# Shaping a minibinder against arsenate reductase

The target is a glutaredoxin-coupled arsenate reductase from Gammaproteobacteria: MVDRTMRVEIWHRPTCSNSRGALEIILEAGIEPVIVDYVNNPPDKTRLKKAIKDAGLRVRDAIRSKEPEYQAQGLDDPTLSDDALLQAMVRTPKLINRPFVFTAKGTRLCRPPETVLEIL

The starting design is a 69-residue minibinder: SDFLRIAREAERHGERETARAFRELARRPPSALEMYRGEQALYRLIKDEEVRRAAYQIFLEAWEERRRQ

This is the structural model for those sequences.
């Protein structure tokens, strides 16, 4: 049984089908999450690094390479350090892949949306 | 209320169904699912990026206020 009082946070992008799908699953479970507009209220580098680590990802797994800023900033260069990538993502938050979801049970990048069920 | 601000902006752009939907949301505390439907309508029906971003900020303020109650 899902604890409806569980604190859930989602880094949400309304234009993204995975982000909408994950949010819908959370709401259908009876949970009212903290919705973070991470593009306009971005995490700092420390928070982003922790989110990526806790989700079990490499930093490059968390970058949205489809964004025009990815090519414009030369981020496809494989010699770039994780720190350089994290700085670019904080500076240009659209580069952060989505949605990250945080619960007491863990952190996931919910692509596909059903991944969120692992931590509810 | 913040939903009335969104409704007025939608009215200014000729989006009568959107304006009515947000005026309805302003009359009573909406359910979480009703607010989610409002978010989807906002992004489907308001095409201007600057207007949409401003309206979404208003939506998020309303969502957080609801959560605190």
């Amino acid at each position: 049984m899902v604890d409806r009082t569980m604190r859930v946070e989602i880094w949400h992008r309304p234009t993204c089908s995975n982000s909408r799908g994950a949010l819908e699953i959370i709401l259908e479970a009876g949970i009212e999450p903290v919705i973070v507009d991470y593009v306009n209220n971005p995490p700092d580098k420390t928070r982003l690094k922790k989110a990526i680590k806790d989700a079990g990802l490499r930093v490059r797994d968390a970058i949205r390479s489809k964004e025009p800023e990815y090519q414009a900033q030369g981020l496809d260069d494989p010699t770039l350090s994780d720190d350089a990538l994290l700085q670019a993502m904080v500076r240009t938050p659209k580069l952060i892949n989505r949605p990250f979801v945080f619960t007491a049970k863990g952190t996931r990048l919910c692509r596909p949306p059903e991944t969120v069920l692992e931590i509810l | 209320s913040d939903f009335l601000r969104i409704a007025r902006e939608a009215e200014r752009h000729g989006e009568r169904e959107t304006a009515r939907a947000f005026r309805e949301l302003a009359r009573r505390p909406p359910s979480a699912l009703e607010m989610y439907r409002g978010e989807q309508a906002l992004y489907r029906l308001i095409k201007d990026e600057e207007v949409r971003r401003a309206a979404y900020q208003i939506f998020l303020e309303a969502w957080e206020e609801r959560r605190r109650q």

The site combines a target loop carrying His12, Pro14 and Thr15, a helix running through Arg20, Leu23 and Leu27, and a stretch of loop and strand from Glu32 to Asn40. From the binder's third helix, Tyr36 lies against the target helix and Tyr43 covers the Pro14 loop. From its fourth, Tyr56, Leu60, Trp63, Arg66 and Arg67 follow the strand and its flanks.

All structures and changes in binding here are computed predictions, and none is confirmed by measurement. Each design is made from the best one so far, the incumbent, and compared with it.

## Across the binding face and behind it

Tyr36Trp + Glu39Pro leaves the design a weaker predicted binder. The binder's Tyr36 rests on target Leu23 and Leu27 and hydrogen-bonds to the backbone of Arg20, while its Glu39 only grazes Pro14. The variant has no reliable pose. Tryptophan may fit poorly and proline tends to break helices, so either edit could be responsible.

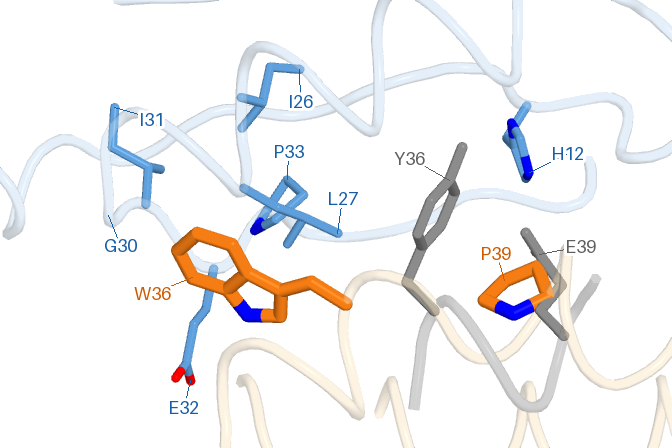
Tyr36Trp + Glu39Pro is overlaid on the earlier pose, with old side chains in gray, new ones in orange and target residues, including His12, Leu27 and Glu32, in blue. Only one of the repeated predictions is pictured each time, with dashes for its possible hydrogen bonds; only those that persist from model to model count as bonds in the text.

The model says Ala32Tyr + Arg67Asn greatly weakens the interface. Binder Ala32 sits against target Glu32, and binder Arg67 lies along Glu32, Pro33 and Val34, hydrogen-bonding to the backbone there. The new contacts are uncertain, but tyrosine may crowd a small space, and asparagine may be too short to replace arginine.

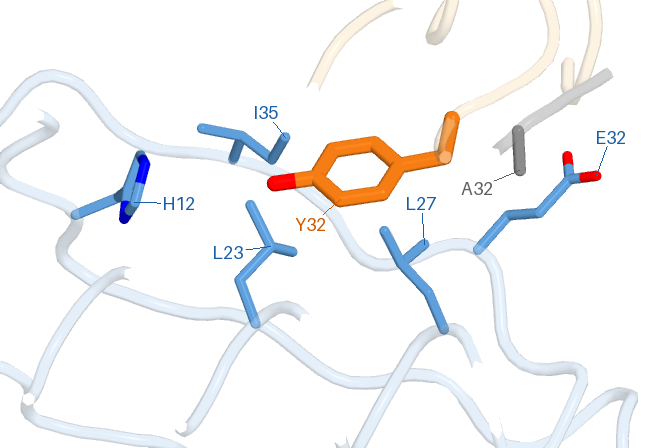
Ala32Tyr is laid onto the earlier pose near target Leu23, Leu27 and Glu32.

Introducing Asp2Phe lowers the predicted affinity. Asp2, in the binder's first helix, has no lasting contact with the target, and the variant cannot be placed with confidence. The contacts do not explain this result.

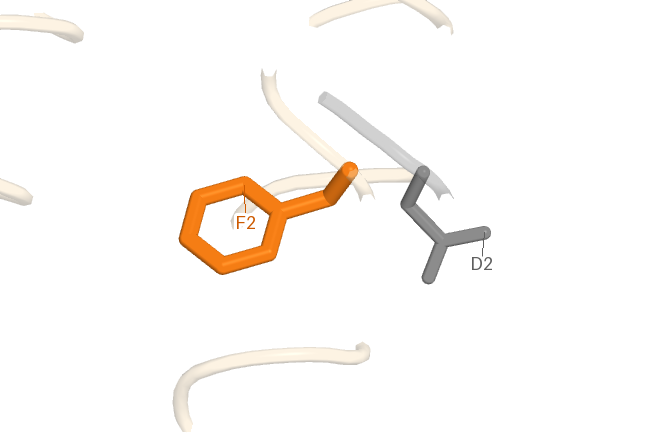
Asp2Phe is overlaid on the earlier pose, with no target residue close enough to draw.

## Along the target's strand

The Tyr56Gln + Arg66Pro variant is expected to bind far less strongly than the incumbent. Binder Tyr56 lies against target Pro14 and Asp37, and binder Arg66 forms a salt bridge with Glu32. No dependable pose emerges. The pair removes a ring and a charge and puts proline in a helix, any of which could hurt.

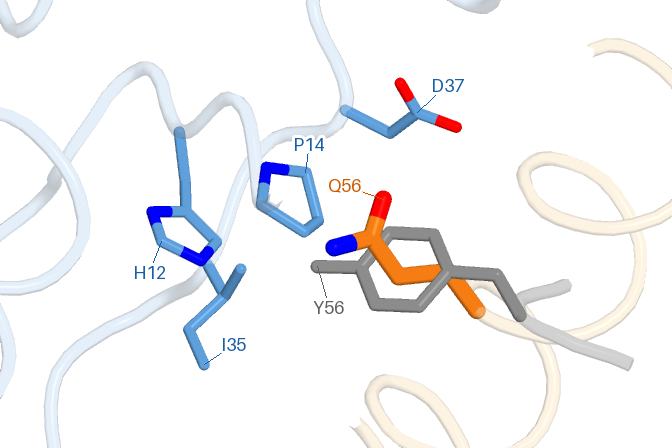
Tyr56Gln is laid onto the earlier pose beside target His12, Pro14, Ile35 and Asp37.

Leu60Phe makes for a weaker binder in the prediction. The binder's Leu60 fits against target Ile35 and Asp37. Phenylalanine is also hydrophobic, so the trouble may be its larger, flatter shape, although its placement is unresolved. The starting design remains the incumbent.

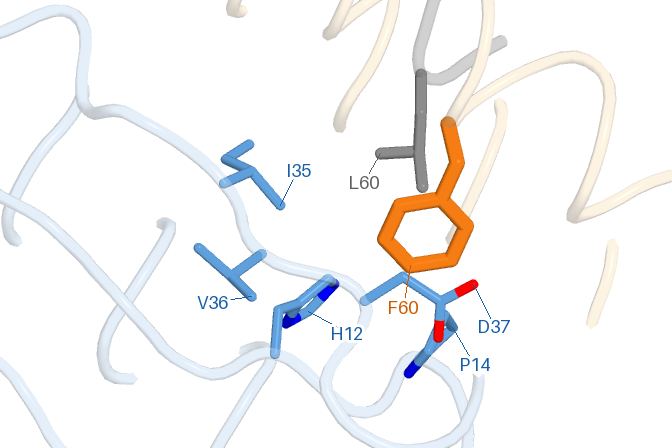
Leu60Phe is shown with target Pro14, Ile35, Val36 and Asp37.

## Around target Arg20 and Pro14

According to the model, His13Tyr + Gln40Glu greatly strengthens the interface. Binder position 13, in the first helix, makes no steady target contact before or after. Gln40 has none either, but Glu40 settles against target Arg20. Nearby, binder Tyr36 now leans on Arg20 and hydrogen-bonds to it through its own backbone, and binder Glu39 gains contact with His12.

The third helix seems better seated. An acid near an arginine is a tempting explanation, but Glu40 shows no salt bridge, and neither edit is tested alone. Both are carried forward in the new incumbent.

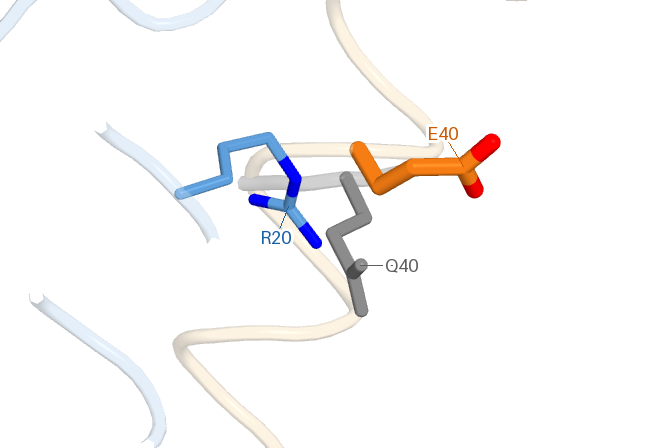
Gln40Glu is shown beside target Arg20.

Introducing Tyr56Trp sharply reduces the computed affinity. The binder's tyrosine spans target Pro14 and Asp37, whereas tryptophan lies on His12 and Pro14 and gives up Asp37. Farther off, binder Tyr36 loses the bond from its backbone to Arg20, and Arg67 stops resting on Glu32. The bigger ring appears to unsettle both helices.

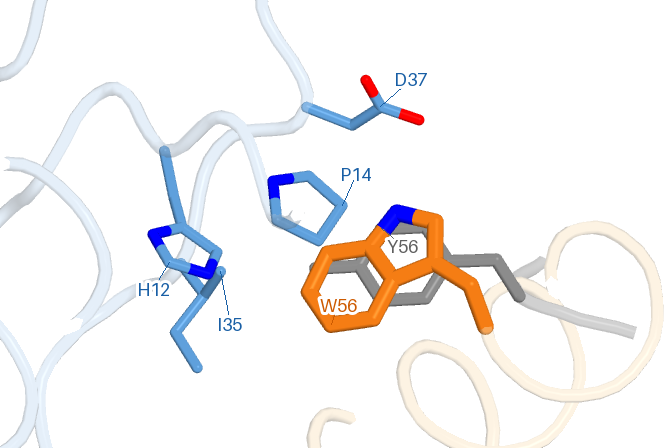
Tyr56Trp is shown among target His12, Pro14, Ile35 and Asp37.

With Glu40Ile + Tyr56Leu, predicted binding falls far below the incumbent's. The edits replace the binder's acid beside target Arg20 and its ring on Pro14 and Asp37 with aliphatic side chains. Leucine may not span the same gap as tyrosine, but there is no trustworthy pose, and the effects cannot be separated.

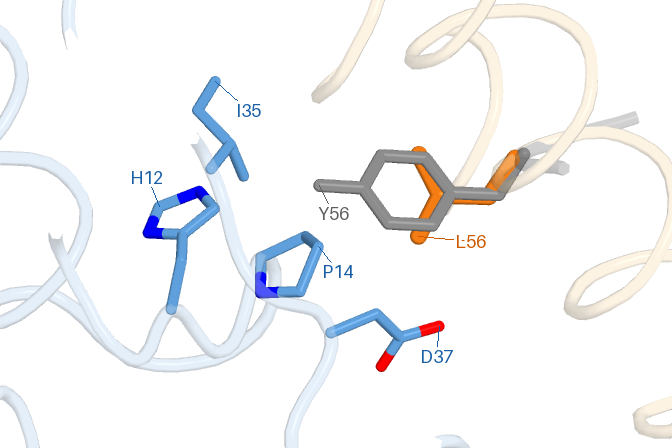
Tyr56Leu is overlaid on the earlier pose near target Pro14, Ile35 and Asp37.

Glu39Phe + Tyr43Arg yields a weaker modelled binder. In the incumbent, Glu39 touches target His12 and Pro14, hydrogen-bonds to His12 and forms a salt bridge with Arg20. Phenylalanine holds none of these contacts. Binder Arg43 stays on Pro14 and bonds to its backbone, but leaves Thr15 and brings a positive charge close to Arg20.

Binder Tyr36 also loses its hold on Arg20. New salt bridges from binder Arg37 to target Glu24 and Glu28 apparently do not make up the difference.

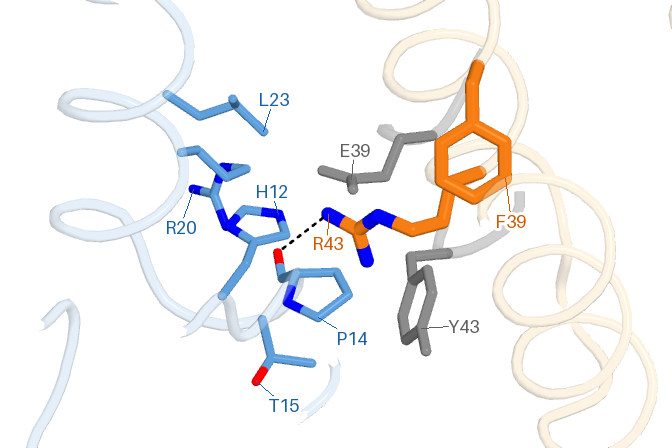
Glu39Phe + Tyr43Arg is shown with target His12, Pro14, Thr15 and Arg20.

The model finds that Tyr43Ser + Arg66His weakens the interface severely. Serine gives up the tyrosine's cover of target Pro14 and Thr15 and only brushes Arg20. Histidine makes a hydrogen bond to target Glu32 where arginine has a salt bridge. The whole binder shifts, and its Tyr36 and Glu39 lose contacts, perhaps because both ends of the interface loosen at once.

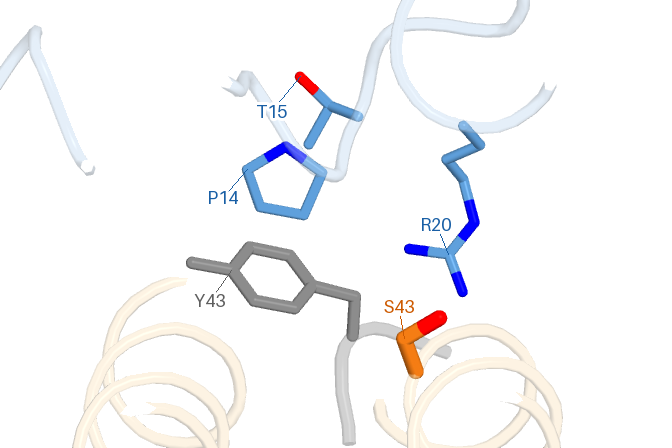
Tyr43Ser is shown near target Pro14, Thr15 and Arg20.

## The binder's third helix and its neighbors

Putting Ala41Arg into the binder decreases its predicted affinity. Neither side chain makes steady contact with the target, so the effect looks indirect. Binder Arg37 again pairs with target Glu24 and Glu28, and Gln57 bonds to Asp37. Meanwhile, binder Tyr36 loses its packing on Arg20 and the bond from its own backbone, and Glu39 loses its bond to His12. Contacts gained elsewhere again seem a poor trade for these.

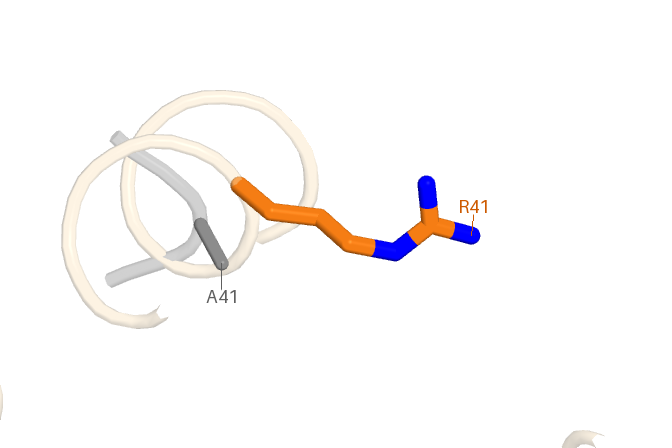
Ala41Arg is shown with no target residue near enough to draw.

The Tyr36Phe + Arg67Lys variant is predicted to bind about as strongly as the incumbent. Without the hydroxyl, binder Phe36 cannot bond to the backbone of target Arg20. It still lies across Arg20, Leu23, Glu24 and Leu27, and its own backbone still bonds to Arg20. Binder Lys67 stays against Glu32 and bonds to the backbone of Pro33.

Some packing is lost at binder positions 32, 40 and 60, while binder Glu49 gains a salt bridge to target Lys94. The ring at 36 probably matters more than its hydroxyl, though offsetting effects are possible. Neither edit is kept.

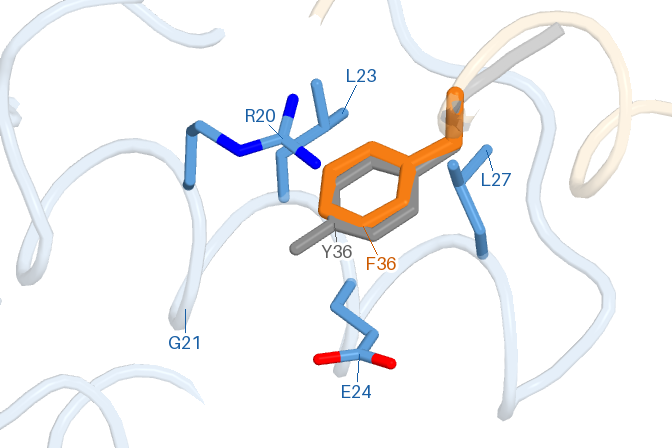
Tyr36Phe is shown against target Arg20, Leu23, Glu24 and Leu27.

Glu39Trp + Leu60His leaves a much weaker predicted binder. Tryptophan touches target Pro14 but lacks the glutamate's polar links to His12 and Arg20. Histidine stays on target Ile35 and bonds to its backbone, yet loses Asp37. Once more, the binder's Arg37 salt bridges appear as its Tyr36 loosens from Arg20. Either edit could drive the change.

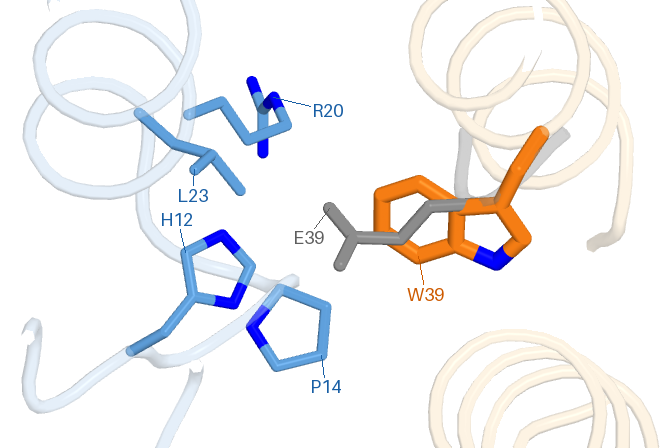
Glu39Trp is shown with target His12, Pro14, Arg20 and Leu23.

In the model, Tyr36Glu + Arg53Gln badly weakens the interface. Binder Arg53 only skims target Asn40, whereas Tyr36 lies broadly on the target helix. The variant's pose is uncertain and neither edit is isolated, but Glu36 is the likelier cause: it would put a charge against two leucines and close to the acidic Glu24.

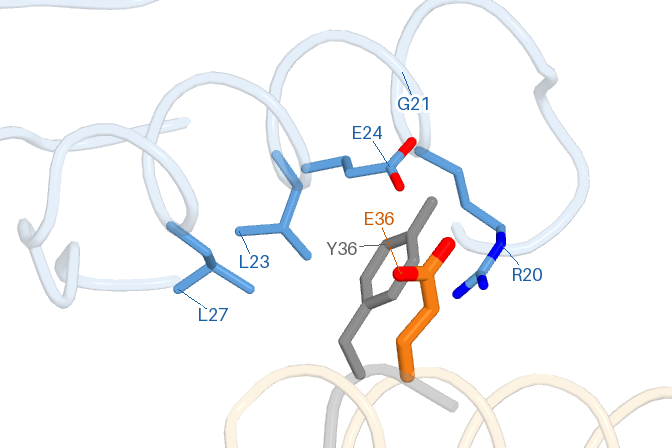
Tyr36Glu is laid onto the earlier pose by target Arg20, Leu23, Glu24 and Leu27.

Introducing Tyr43Arg alone greatly decreases the expected affinity. Arginine keeps target Pro14 but loses Thr15, and binder Tyr36 and Glu39 give up packing on Arg20 and His12, respectively. A flat ring seems to suit this loop better than a flexible, charged chain. The loss is larger than with Glu39Phe + Tyr43Arg, so that earlier design cannot show that Glu39Phe is itself harmful.

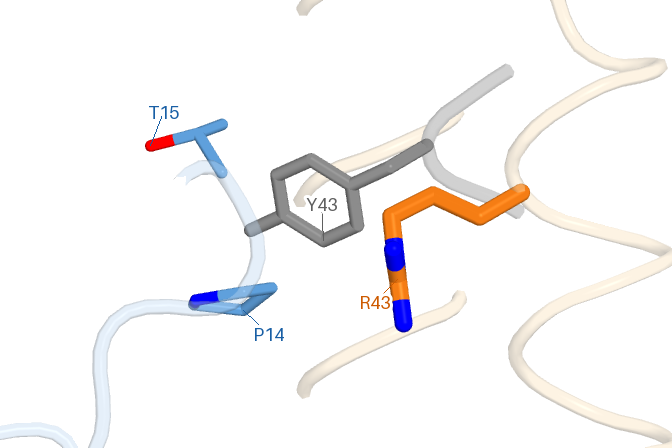
Tyr43Arg is shown beside target Pro14 and Thr15.

The Glu40Ala variant is computed to bind more strongly than the incumbent, and takes its place. Alanine only grazes target Arg20, where glutamate lies against it, and binder Leu60 loses contact with Asp37. These losses do not explain the gain. The acid is evidently dispensable, and a small, helix-favoring residue may steady the third helix or leave Arg20 more room.

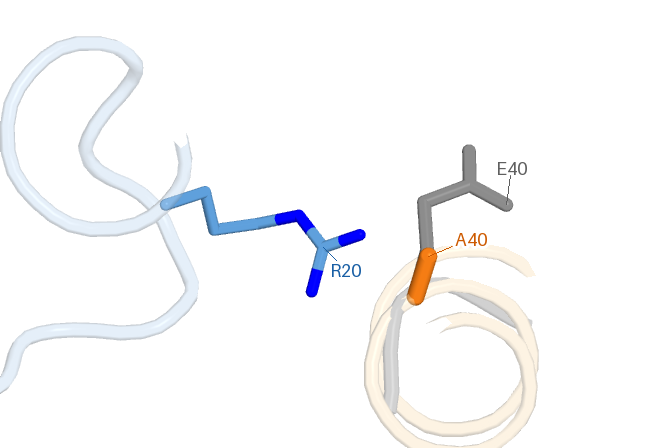
Glu40Ala is shown next to target Arg20.

Ala40Ile + Leu60Pro produces a far weaker predicted binder. The edits put a branched side chain beside target Arg20 and replace the leucine on target Ile35 with a proline inside the binder's fourth helix. No reliable pose is found. Crowding and helix distortion are both plausible, but isoleucine at 40 is never tested alone.

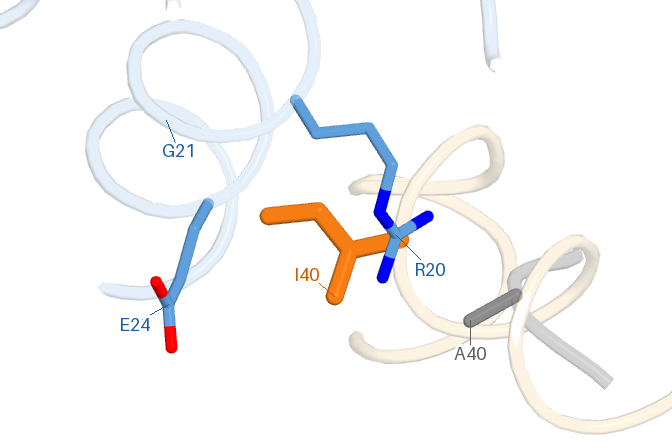
Ala40Ile is overlaid on the earlier pose near target Arg20, Gly21 and Glu24.

## The whole interface

The best design carries His13Tyr + Gln40Ala and is predicted to bind far more strongly than the start, with a confidently modelled interface: SDFLRIAREAERYGERETARAFRELARRPPSALEMYRGEAALYRLIKDEEVRRAAYQIFLEAWEERRRQ

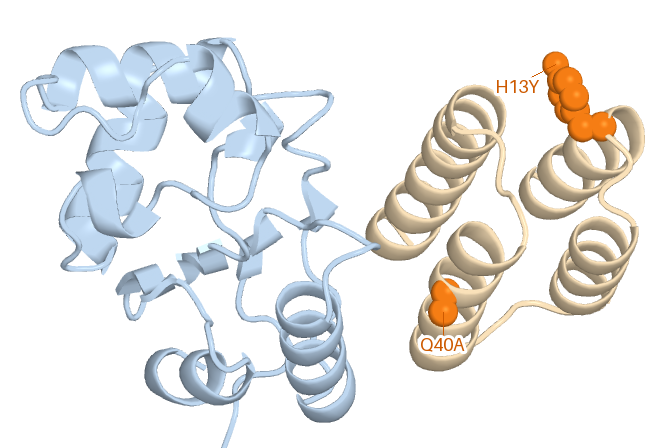
The final complex shows the target in pale blue and the binder in pale orange, with the His13Tyr + Gln40Ala side chains as orange spheres.

On the binder's third helix, the predictions favor tyrosine or phenylalanine at 36 to cover the target helix from Arg20 to Leu27, and tyrosine at 43 over Pro14 and Thr15. Alanine is preferred to glutamate at 40. Binder Glu39 links target His12 and Arg20, although its contribution, like that of Tyr13, is not isolated.

On the fourth helix, they favor tyrosine over tryptophan at 56 and leucine over phenylalanine at 60. Trp63, never edited, lies across target Leu27, Glu32, Pro33 and Ile35. Long, basic side chains at 66 and 67 appear to suit target Glu32 and the adjoining backbone.

The predictions argue against extra bulk at 56 and 60 and arginine at 41 or 43. On evidence from paired edits only, they also disfavor an acid at 36 and prolines in either helix. The recurring warning sign is binder Tyr36 loosening from target Arg20: wherever that is seen, predicted binding falls, even when new salt bridges form elsewhere.